Client: How does an antibody grip a helical surface where glutamates crowd around hydrophobic side chains? That is the problem on this DUF86 domain-containing protein from Paenibacillus odorifer.

The target: MVRYFDVMRKIIELSDSCLEGIQYIKEHIGCSKDIALLVFYDVVSAIDQMERSISICEIDIDTTQIEEYLEILWGIIEEVVSILEYHNYDRAKYVFHNFFLPNYQNLKKELESILHIYIIS

The starting Fv: VH: QVQLKESGPGLVAPSQSLSITCTVSGFNLTSYGTHWVRQPPGKGLEWLGVIYMVEYTNYNSALMSRLSINRDNSKSQVFLKLNSLQTDDTAIYYCARYWTSRSPAFYYWGQGTLVTVSA VL: DIQMTQSPASLSASVGETVTITCRASENIDDLLAWYQHKQGKSPQLLVYNADNLAEGVPSRFSGSGSGTQFSLKINSLQPEDFGSYYCQHVYRTRSTFGGGTKLEIK

Predicted complex (target, then binder):
Amino acid sequence: MVRYFDVMRKIIELSDSCLEGIQYIKEHIGCSKDIALLVFYDVVSAIDQMERSISICEIDIDTTQIEEYLEILWGIIEEVVSILEYHNYDRAKYVFHNFFLPNYQNLKKELESILHIYIIS
Amino acid sequence: QVQLKESGPGLVAPSQSLSITCTVSGFNLTSYGTHWVRQPPGKGLEWLGVIYMVEYTNYNSALMSRLSINRDNSKSQVFLKLNSLQTDDTAIYYCARYWTSRSPAFYYWGQGTLVTVSA
Amino acid sequence: DIQMTQSPASLSASVGETVTITCRASENIDDLLAWYQHKQGKSPQLLVYNADNLAEGVPSRFSGSGSGTQFSLKINSLQPEDFGSYYCQHVYRTRSTFGGGTKLEIK
Repeated sequence: MVRYFDVMRKIIELSDSCLEGIQYIKEHIGCSKDIALLVFYDVVSAIDQMERSISICEIDIDTTQIEEYLEILWGIIEEVVSILEYHNYDRAKYVFHNFFLPNYQNLKKELESILHIYIIS
Repeated sequence: QVQLKESGPGLVAPSQSLSITCTVSGFNLTSYGTHWVRQPPGKGLEWLGVIYMVEYTNYNSALMSRLSINRDNSKSQVFLKLNSLQTDDTAIYYCARYWTSRSPAFYYWGQGTLVTVSA
Repeated sequence: DIQMTQSPASLSASVGETVTITCRASENIDDLLAWYQHKQGKSPQLLVYNADNLAEGVPSRFSGSGSGTQFSLKINSLQPEDFGSYYCQHVYRTRSTFGGGTKLEIK
């Protein structure tokens, strides 16, 4: 239990940083596309790391809802990658605003909900 | 239990339009993309297209001028429409879904529906 | 578009033999390849995903290998239920392409 506190706290910290990255992409993918693409890679890597870290905690925590939200996000990531291969940056901005960000916020809320006692102490 | 089931017209005349419905259960269309695949008689499998969870579509380039995919989330239904039918559009039509978003392979399949295009 | 060339187109073998089916992609597809078994009158069944991972419920006598442009499906110790058609598939987010198929017949 004690060694999972550090992992849980890092998940929450990473989820905050990831949200900042998503908001940056949303604001800049239409005009600063090269930098927004680099940040997108960092966001995808952060989500992957959160998923791996959550797997460590599964023994004592029901992560079913988290896994469902992650499944949705990975599906959206797949679509964004396909849109970006065709350089359709306006469509990518639309997807980030209307699908990626809201679904990421659902994940983040659920993470905070199940990890609550660890983040307030 | 994830299930997909196709329902189509059976027999259709050339130059008309084909409409096939895939009815799903055990998952939401807003959480997974739905793919279409067909098999003409005596031939192999042919991927037709996909509608993603965000209602974005991609089509087989050979068919994209005649093909559209739409859905109704409240009815758990995905619709395939193929216009300007030719006799070589005769096939068994399947809908399919990935196992998971990171396992890009069709684990879930419908039973298929035969559509014959004949005068 | 990516072309998938599957060989052989047909293959005859006896129960207990080992067979190998190959699939070649027209360009690098990394490990984004699946294998399916398709028997007459049934839906296709996933055997292998990501080139070398067995799908749930698939016997260990099946194995996939390869990456890049060259892929193989190997079936050790053929059983009567293994006869049917086999397809490779390049599965990618924007499109998907099947190979032409291999019909595996008893004899």

Consultant: Carboxylates need polar partners when covered, while hydrocarbon needs a close fit. All structures and outcomes here are computed from modelled interfaces, not measured. Numbering is sequential along each chain, and binder residues are marked VH or VL.

Client: Take VH Ser101Ala. The serine hydrogen-bonds to target Glu71 and rests against Trp74.

Consultant: It is predicted to diminish binding, and no reliable pose emerges. Losing the hydroxyl may matter in this setting, but the cause is uncertain.

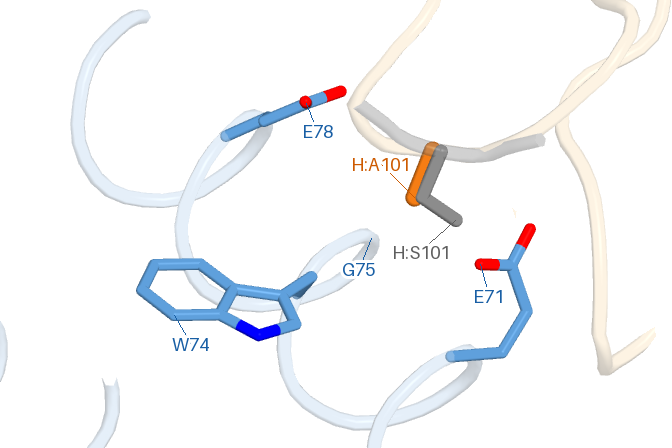
VH Ser101Ala near target Glu71 and Trp74, with the old side chain gray, the new one orange and target residues blue. The close-ups each come from a single predicted structure, whose polar contacts are dashed; the text follows the consensus of the predictions, so the two can differ.

Client: What about VH Thr100Lys, where threonine grazes target Glu71?

Consultant: Predicted affinity is higher, making this the running best. Lysine also only grazes Glu71, while VH Glu55 gains contact with target Phe99. Positive charge plausibly suits the acidic surroundings, though no salt bridge appears.

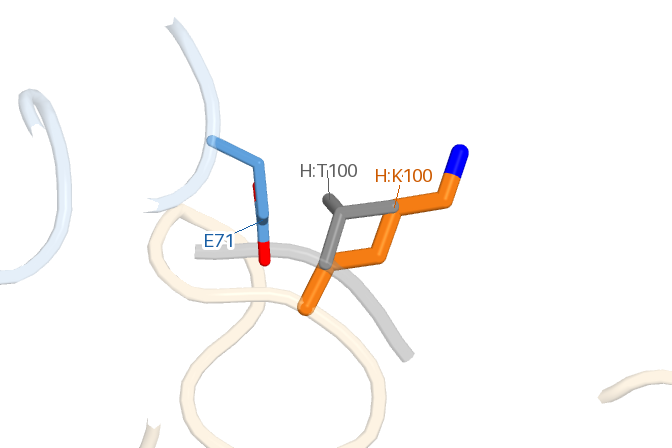
VH Thr100Lys beside target Glu71.

Client: And VH Gly33Met? The glycine just brushes target Glu79.

Consultant: It comes out far behind in the prediction, without a dependable pose. There may be no room for a long side chain.

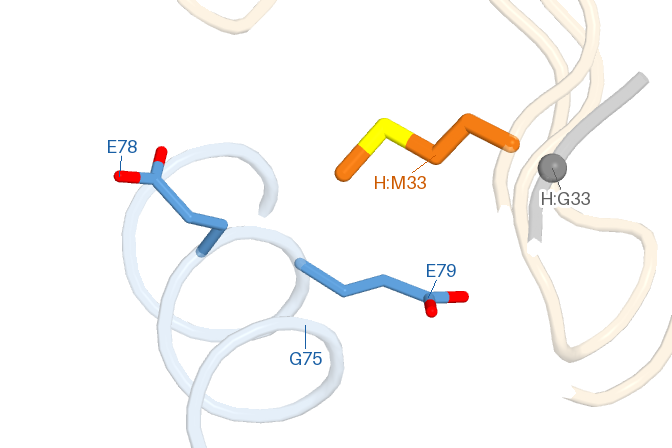
VH Gly33Met near target Gly75, Glu78 and Glu79.

Client: VH Tyr56 lies against target Ile83 and Arg91. How does Tyr56Phe fare?

Consultant: It scores level with the running best and is not kept. The ring touches target Arg91, Tyr94 and Val95, and the hydroxyl seems dispensable.

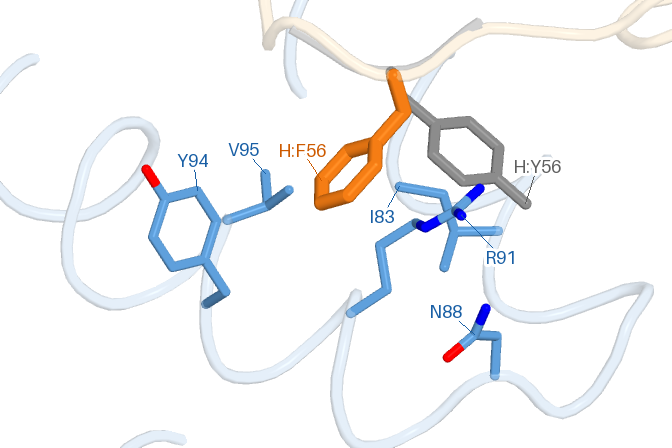
VH Tyr56Phe among target Ile83, Arg91, Tyr94 and Val95.

Client: Next is VH Val54Ala. Valine touches target Ile76, Glu79, Val95 and Phe99, and its backbone hydrogen-bonds to Glu79 and Arg91.

Consultant: This is predicted to boost binding greatly and becomes the running best. Alanine keeps those backbone bonds and still reaches Val95 and Phe99. The backbones of VH Glu55 and Tyr56 now bond to target Glu79 too, although VH Met53 and Glu55 lose some packing. The smaller side chain probably lets the loop settle around that carboxylate.

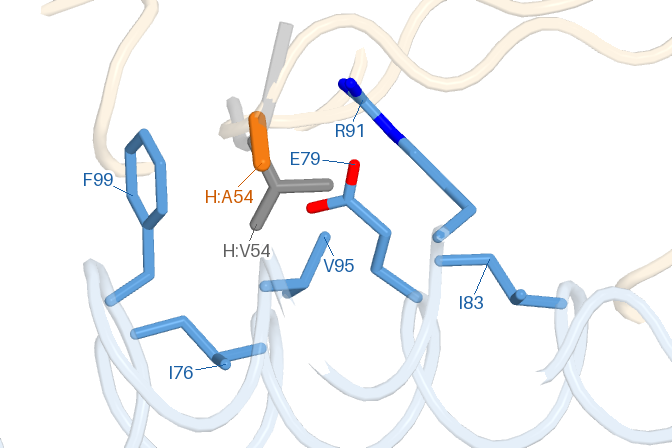
VH Val54Ala near target Glu79, Arg91, Val95 and Phe99.

Client: What does VH Ser101Ala do in this background, with serine still on target Glu71 and Trp74?

Consultant: Predicted affinity is essentially unchanged, and serine stays. Alanine loses the hydroxyl's bonds but retains the backbone bond to Glu71 and the Trp74 contact, which may now suffice.

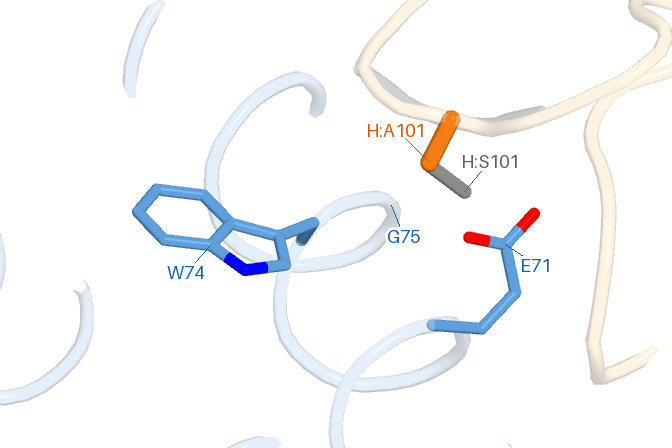
VH Ser101Ala beside target Glu71, Trp74 and Gly75.

Client: Consider VH Ala54Ile+VL Arg93Asn. Alanine touches target Val95 and Phe99, and arginine lies along target Glu78 and Val81.

Consultant: The pair scores far below the running best. Isoleucine adds contact with target Glu79 and asparagine bonds to the Glu78 backbone, but VH Glu55 loses its bond to Glu79, and VH Tyr52 leaves target Glu78 and Ser82. Bulk at VH 54 is a plausible cause, though this step cannot separate the replacements.

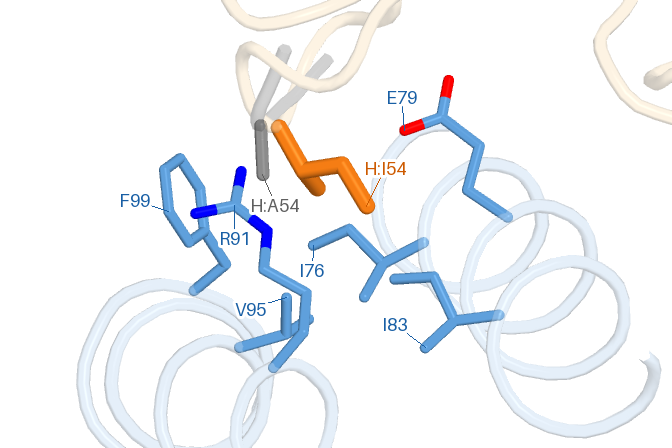
VH Ala54Ile near target Glu79, Val95 and Phe99.

Client: VL Thr94 touches target Ser82 and Tyr86 and hydrogen-bonds to Glu85. What happens with Thr94His?

Consultant: The prediction hardly moves, so threonine remains. Histidine gives up Ser82 but keeps the Glu85 bond and Tyr86 contact, apparently a fair exchange.

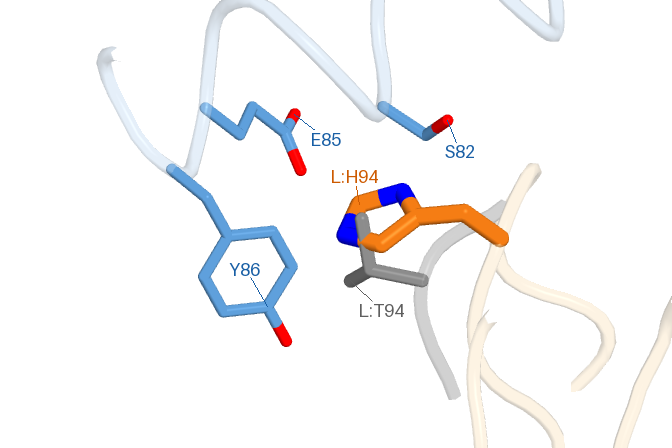
VL Thr94His beside target Ser82, Glu85 and Tyr86.

Client: How about VH Ser101Ile, replacing the hydroxyl that bonds to target Glu71?

Consultant: That comes out behind in the prediction. Isoleucine keeps the backbone bond and touches target Glu71, Trp74 and Gly75, while VL Thr94 loses packing against target Glu85. Its branched bulk may sit awkwardly against the helix.

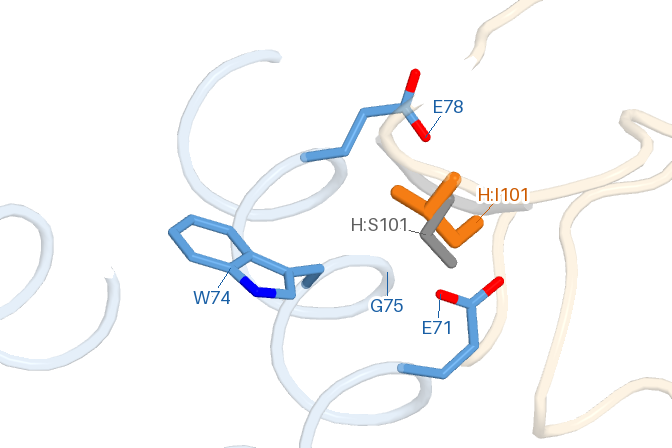
VH Ser101Ile near target Glu71, Trp74 and Gly75.

Client: And VL Arg93Lys, at the arginine lying on target Glu78 and Val81?

Consultant: Predicted binding is about equal, and arginine stays. Lysine merely skims target Glu85, and VH Glu55 loses its bond to target Glu79. Neither the arginine's packing nor that bond seems essential alone.

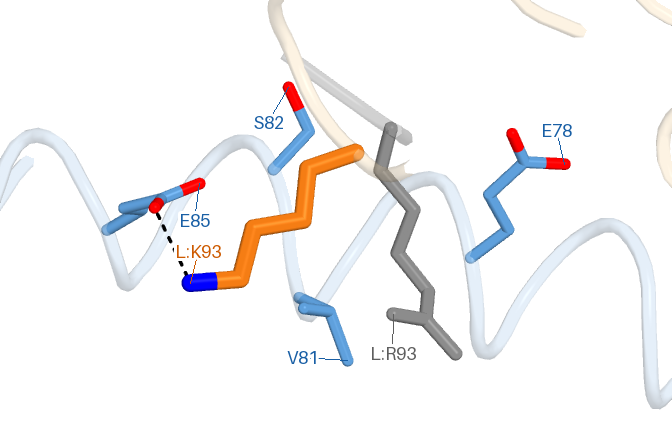
VL Arg93Lys near target Glu78, Val81 and Glu85.

Client: What of VH Ala54Lys? Alanine's methyl meets target Val95 and Phe99.

Consultant: Predicted affinity is much lower, and the model finds no trustworthy pose. A long, charged side chain probably fits poorly in a tight, partly hydrophobic spot beside target Arg91.

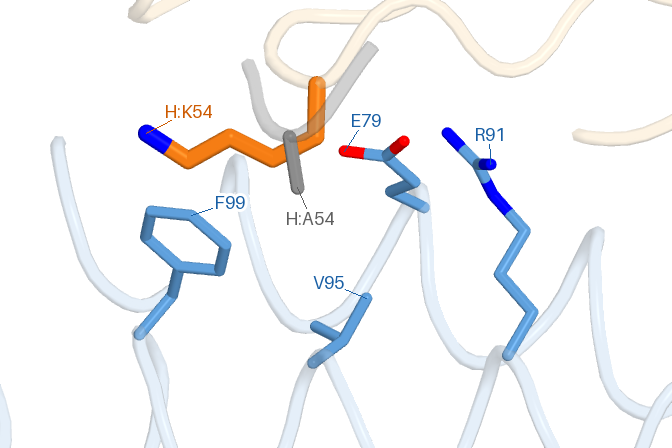
VH Ala54Lys near target Glu79, Arg91, Val95 and Phe99.

Client: Does VL Thr94Arg alter things, given threonine's contacts with target Ser82, Glu85 and Tyr86?

Consultant: It ties with the running best in the prediction and is dropped. Arginine only brushes Glu85 and Tyr86, and other contacts vanish, including the bond from VL Tyr92 to Glu85. The contacts do not explain the tie.

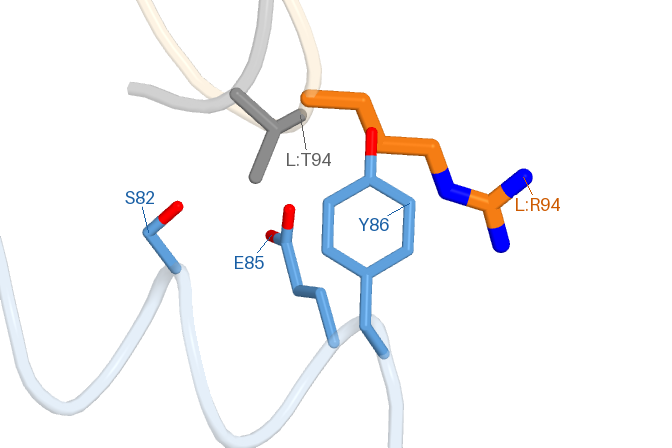
VL Thr94Arg near target Glu85 and Tyr86.

Client: Take VH Ser101Asp, again at the serine against target Glu71 and Trp74.

Consultant: It is predicted to diminish binding sharply. Aspartate bonds to the backbone of target Gly75 but brings its negative charge close to Glu71 and Glu78. Repulsion likely outweighs the new bond.

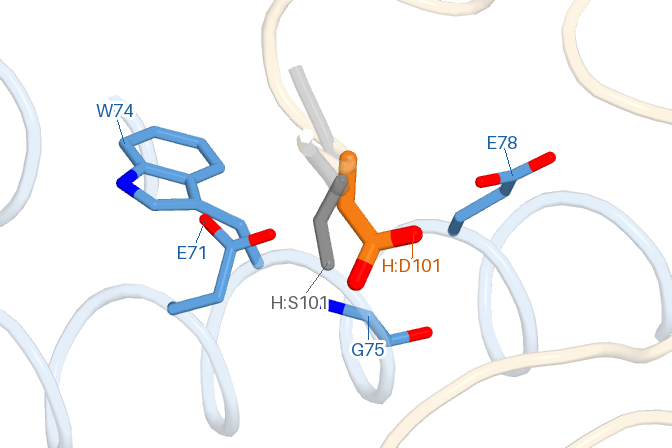
VH Ser101Asp near target Glu71, Gly75 and Glu78.

Client: VL Thr94Val removes the hydroxyl that bonds to target Glu85. What follows?

Consultant: No appreciable change is predicted, and threonine is retained. Valine touches target Ser82 and Glu85 without that bond, suggesting it contributes little.

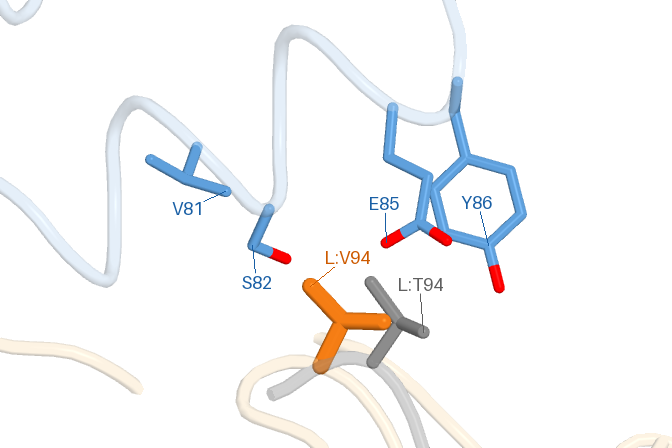
VL Thr94Val beside target Ser82 and Glu85.

Client: Now VH Ser31Thr+Met53Ile. Serine grazes target Ile72, while methionine covers Gly75 and Ile76 and bonds to Glu79 through its backbone.

Consultant: Together they come out ahead in the prediction and become the running best. Threonine rests against Ile72, and isoleucine preserves methionine's contacts. VH Tyr98 and Ser101 gain packing against target Glu78 and Glu71, respectively, though VH Tyr32 loses a bond to Glu71. Branched side chains may fit this hydrophobic stretch more snugly, but neither replacement can take the credit alone.

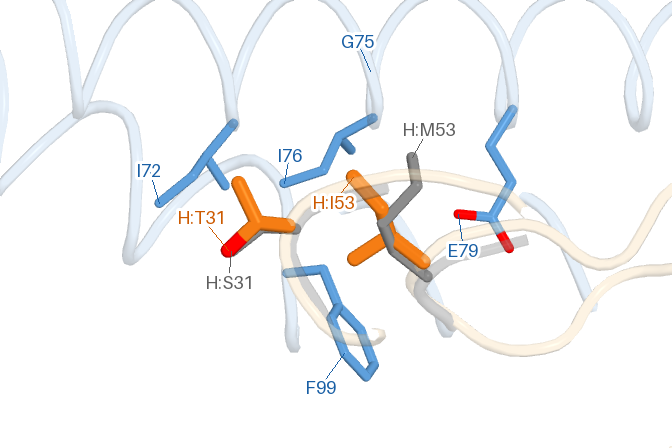
VH Ser31Thr+Met53Ile near target Ile72, Gly75, Ile76 and Glu79.

Client: What about VH Tyr56Met? The ring now spans target Glu79, Ser82, Ile83 and Arg91.

Consultant: It scores below the running best. Methionine keeps the backbone bond to Glu79 but trades Arg91 for target Tyr86, and the packing just gained by VH Tyr98 and Ser101 disappears. Since phenylalanine was tolerated, a flat ring against Arg91 may be what counts.

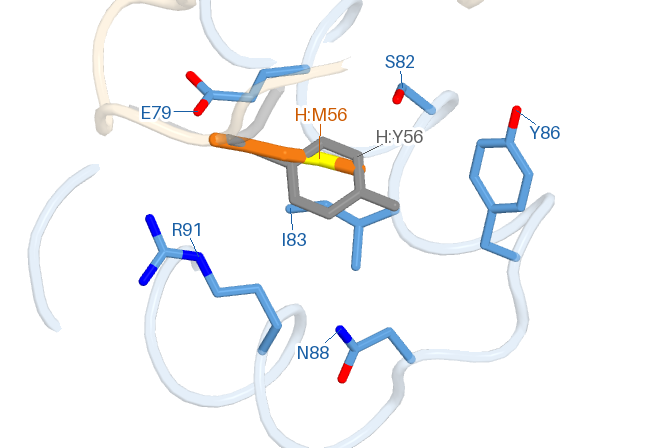
VH Tyr56Met near target Ile83, Tyr86 and Arg91.

Client: And VH Ser101Ala in this design, where serine still bonds to target Glu71 and touches Trp74?

Consultant: Predicted affinity holds steady, so serine stays. Alanine keeps the backbone bond and packing, and VH Tyr32 regains its bond to Glu71, perhaps compensating for the hydroxyl.

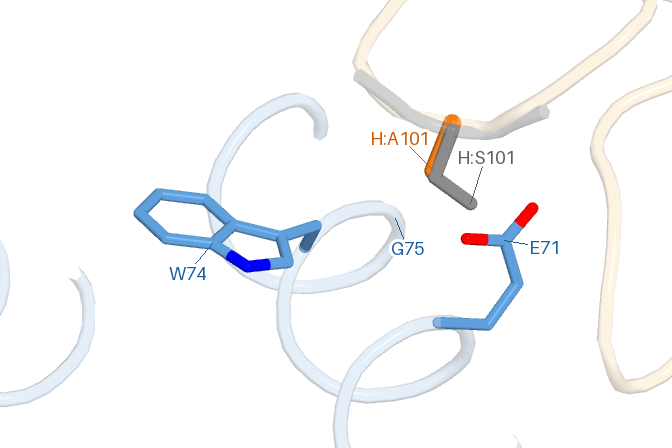
VH Ser101Ala next to target Glu71 and Trp74.

Client: Which design is best overall?

Consultant: The one carrying VH Ser31Thr+Met53Ile+Val54Ala+Thr100Lys, with VL unchanged. It scores far above the start, with a confidently modelled interface.

Its sequence: VH: QVQLKESGPGLVAPSQSLSITCTVSGFNLTTYGTHWVRQPPGKGLEWLGVIYIAEYTNYNSALMSRLSINRDNSKSQVFLKLNSLQTDDTAIYYCARYWKSRSPAFYYWGQGTLVTVSA VL: DIQMTQSPASLSASVGETVTITCRASENIDDLLAWYQHKQGKSPQLLVYNADNLAEGVPSRFSGSGSGTQFSLKINSLQPEDFGSYYCQHVYRTRSTFGGGTKLEIK

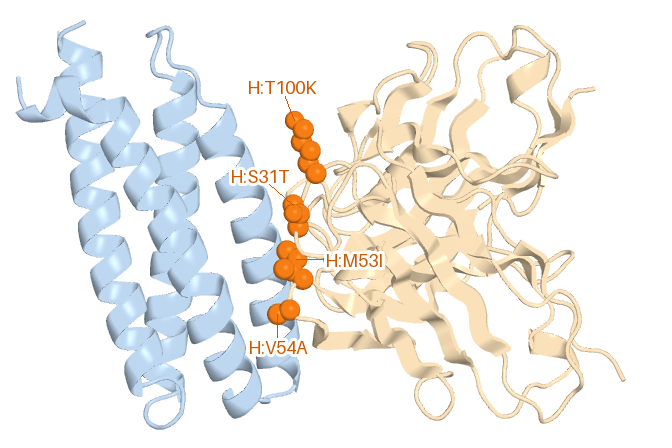
The final complex, with the target pale blue, the binder pale orange and side chains differing from the start as orange spheres.

Client: So what does this target want?

Consultant: The predictions favor a VH 53 to 56 backbone gathered around target Glu79, with small alanine at VH 54 facing target Val95 and Phe99, and an aromatic ring at VH 56 against target Arg91. Threonine at VH 31 and isoleucine at VH 53 are favored as a pair along target Ile72 to Ile76.

Near target Glu71, they favor lysine at VH 100 and a small, neutral residue at VH 101: serine, or alanine in the improved backgrounds. VH Arg102 forms salt bridges with target Asp48 and Glu51, though its contribution is untested. VL 94 tolerates varied side chains, and VL 93 accepts arginine or lysine.

The predictions argue against bulk at VH 33, 54 and 101, against losing the ring at VH 56, and strongly against negative charge at VH 101. Even on this acidic surface, added positive charge appears to help only in the right place.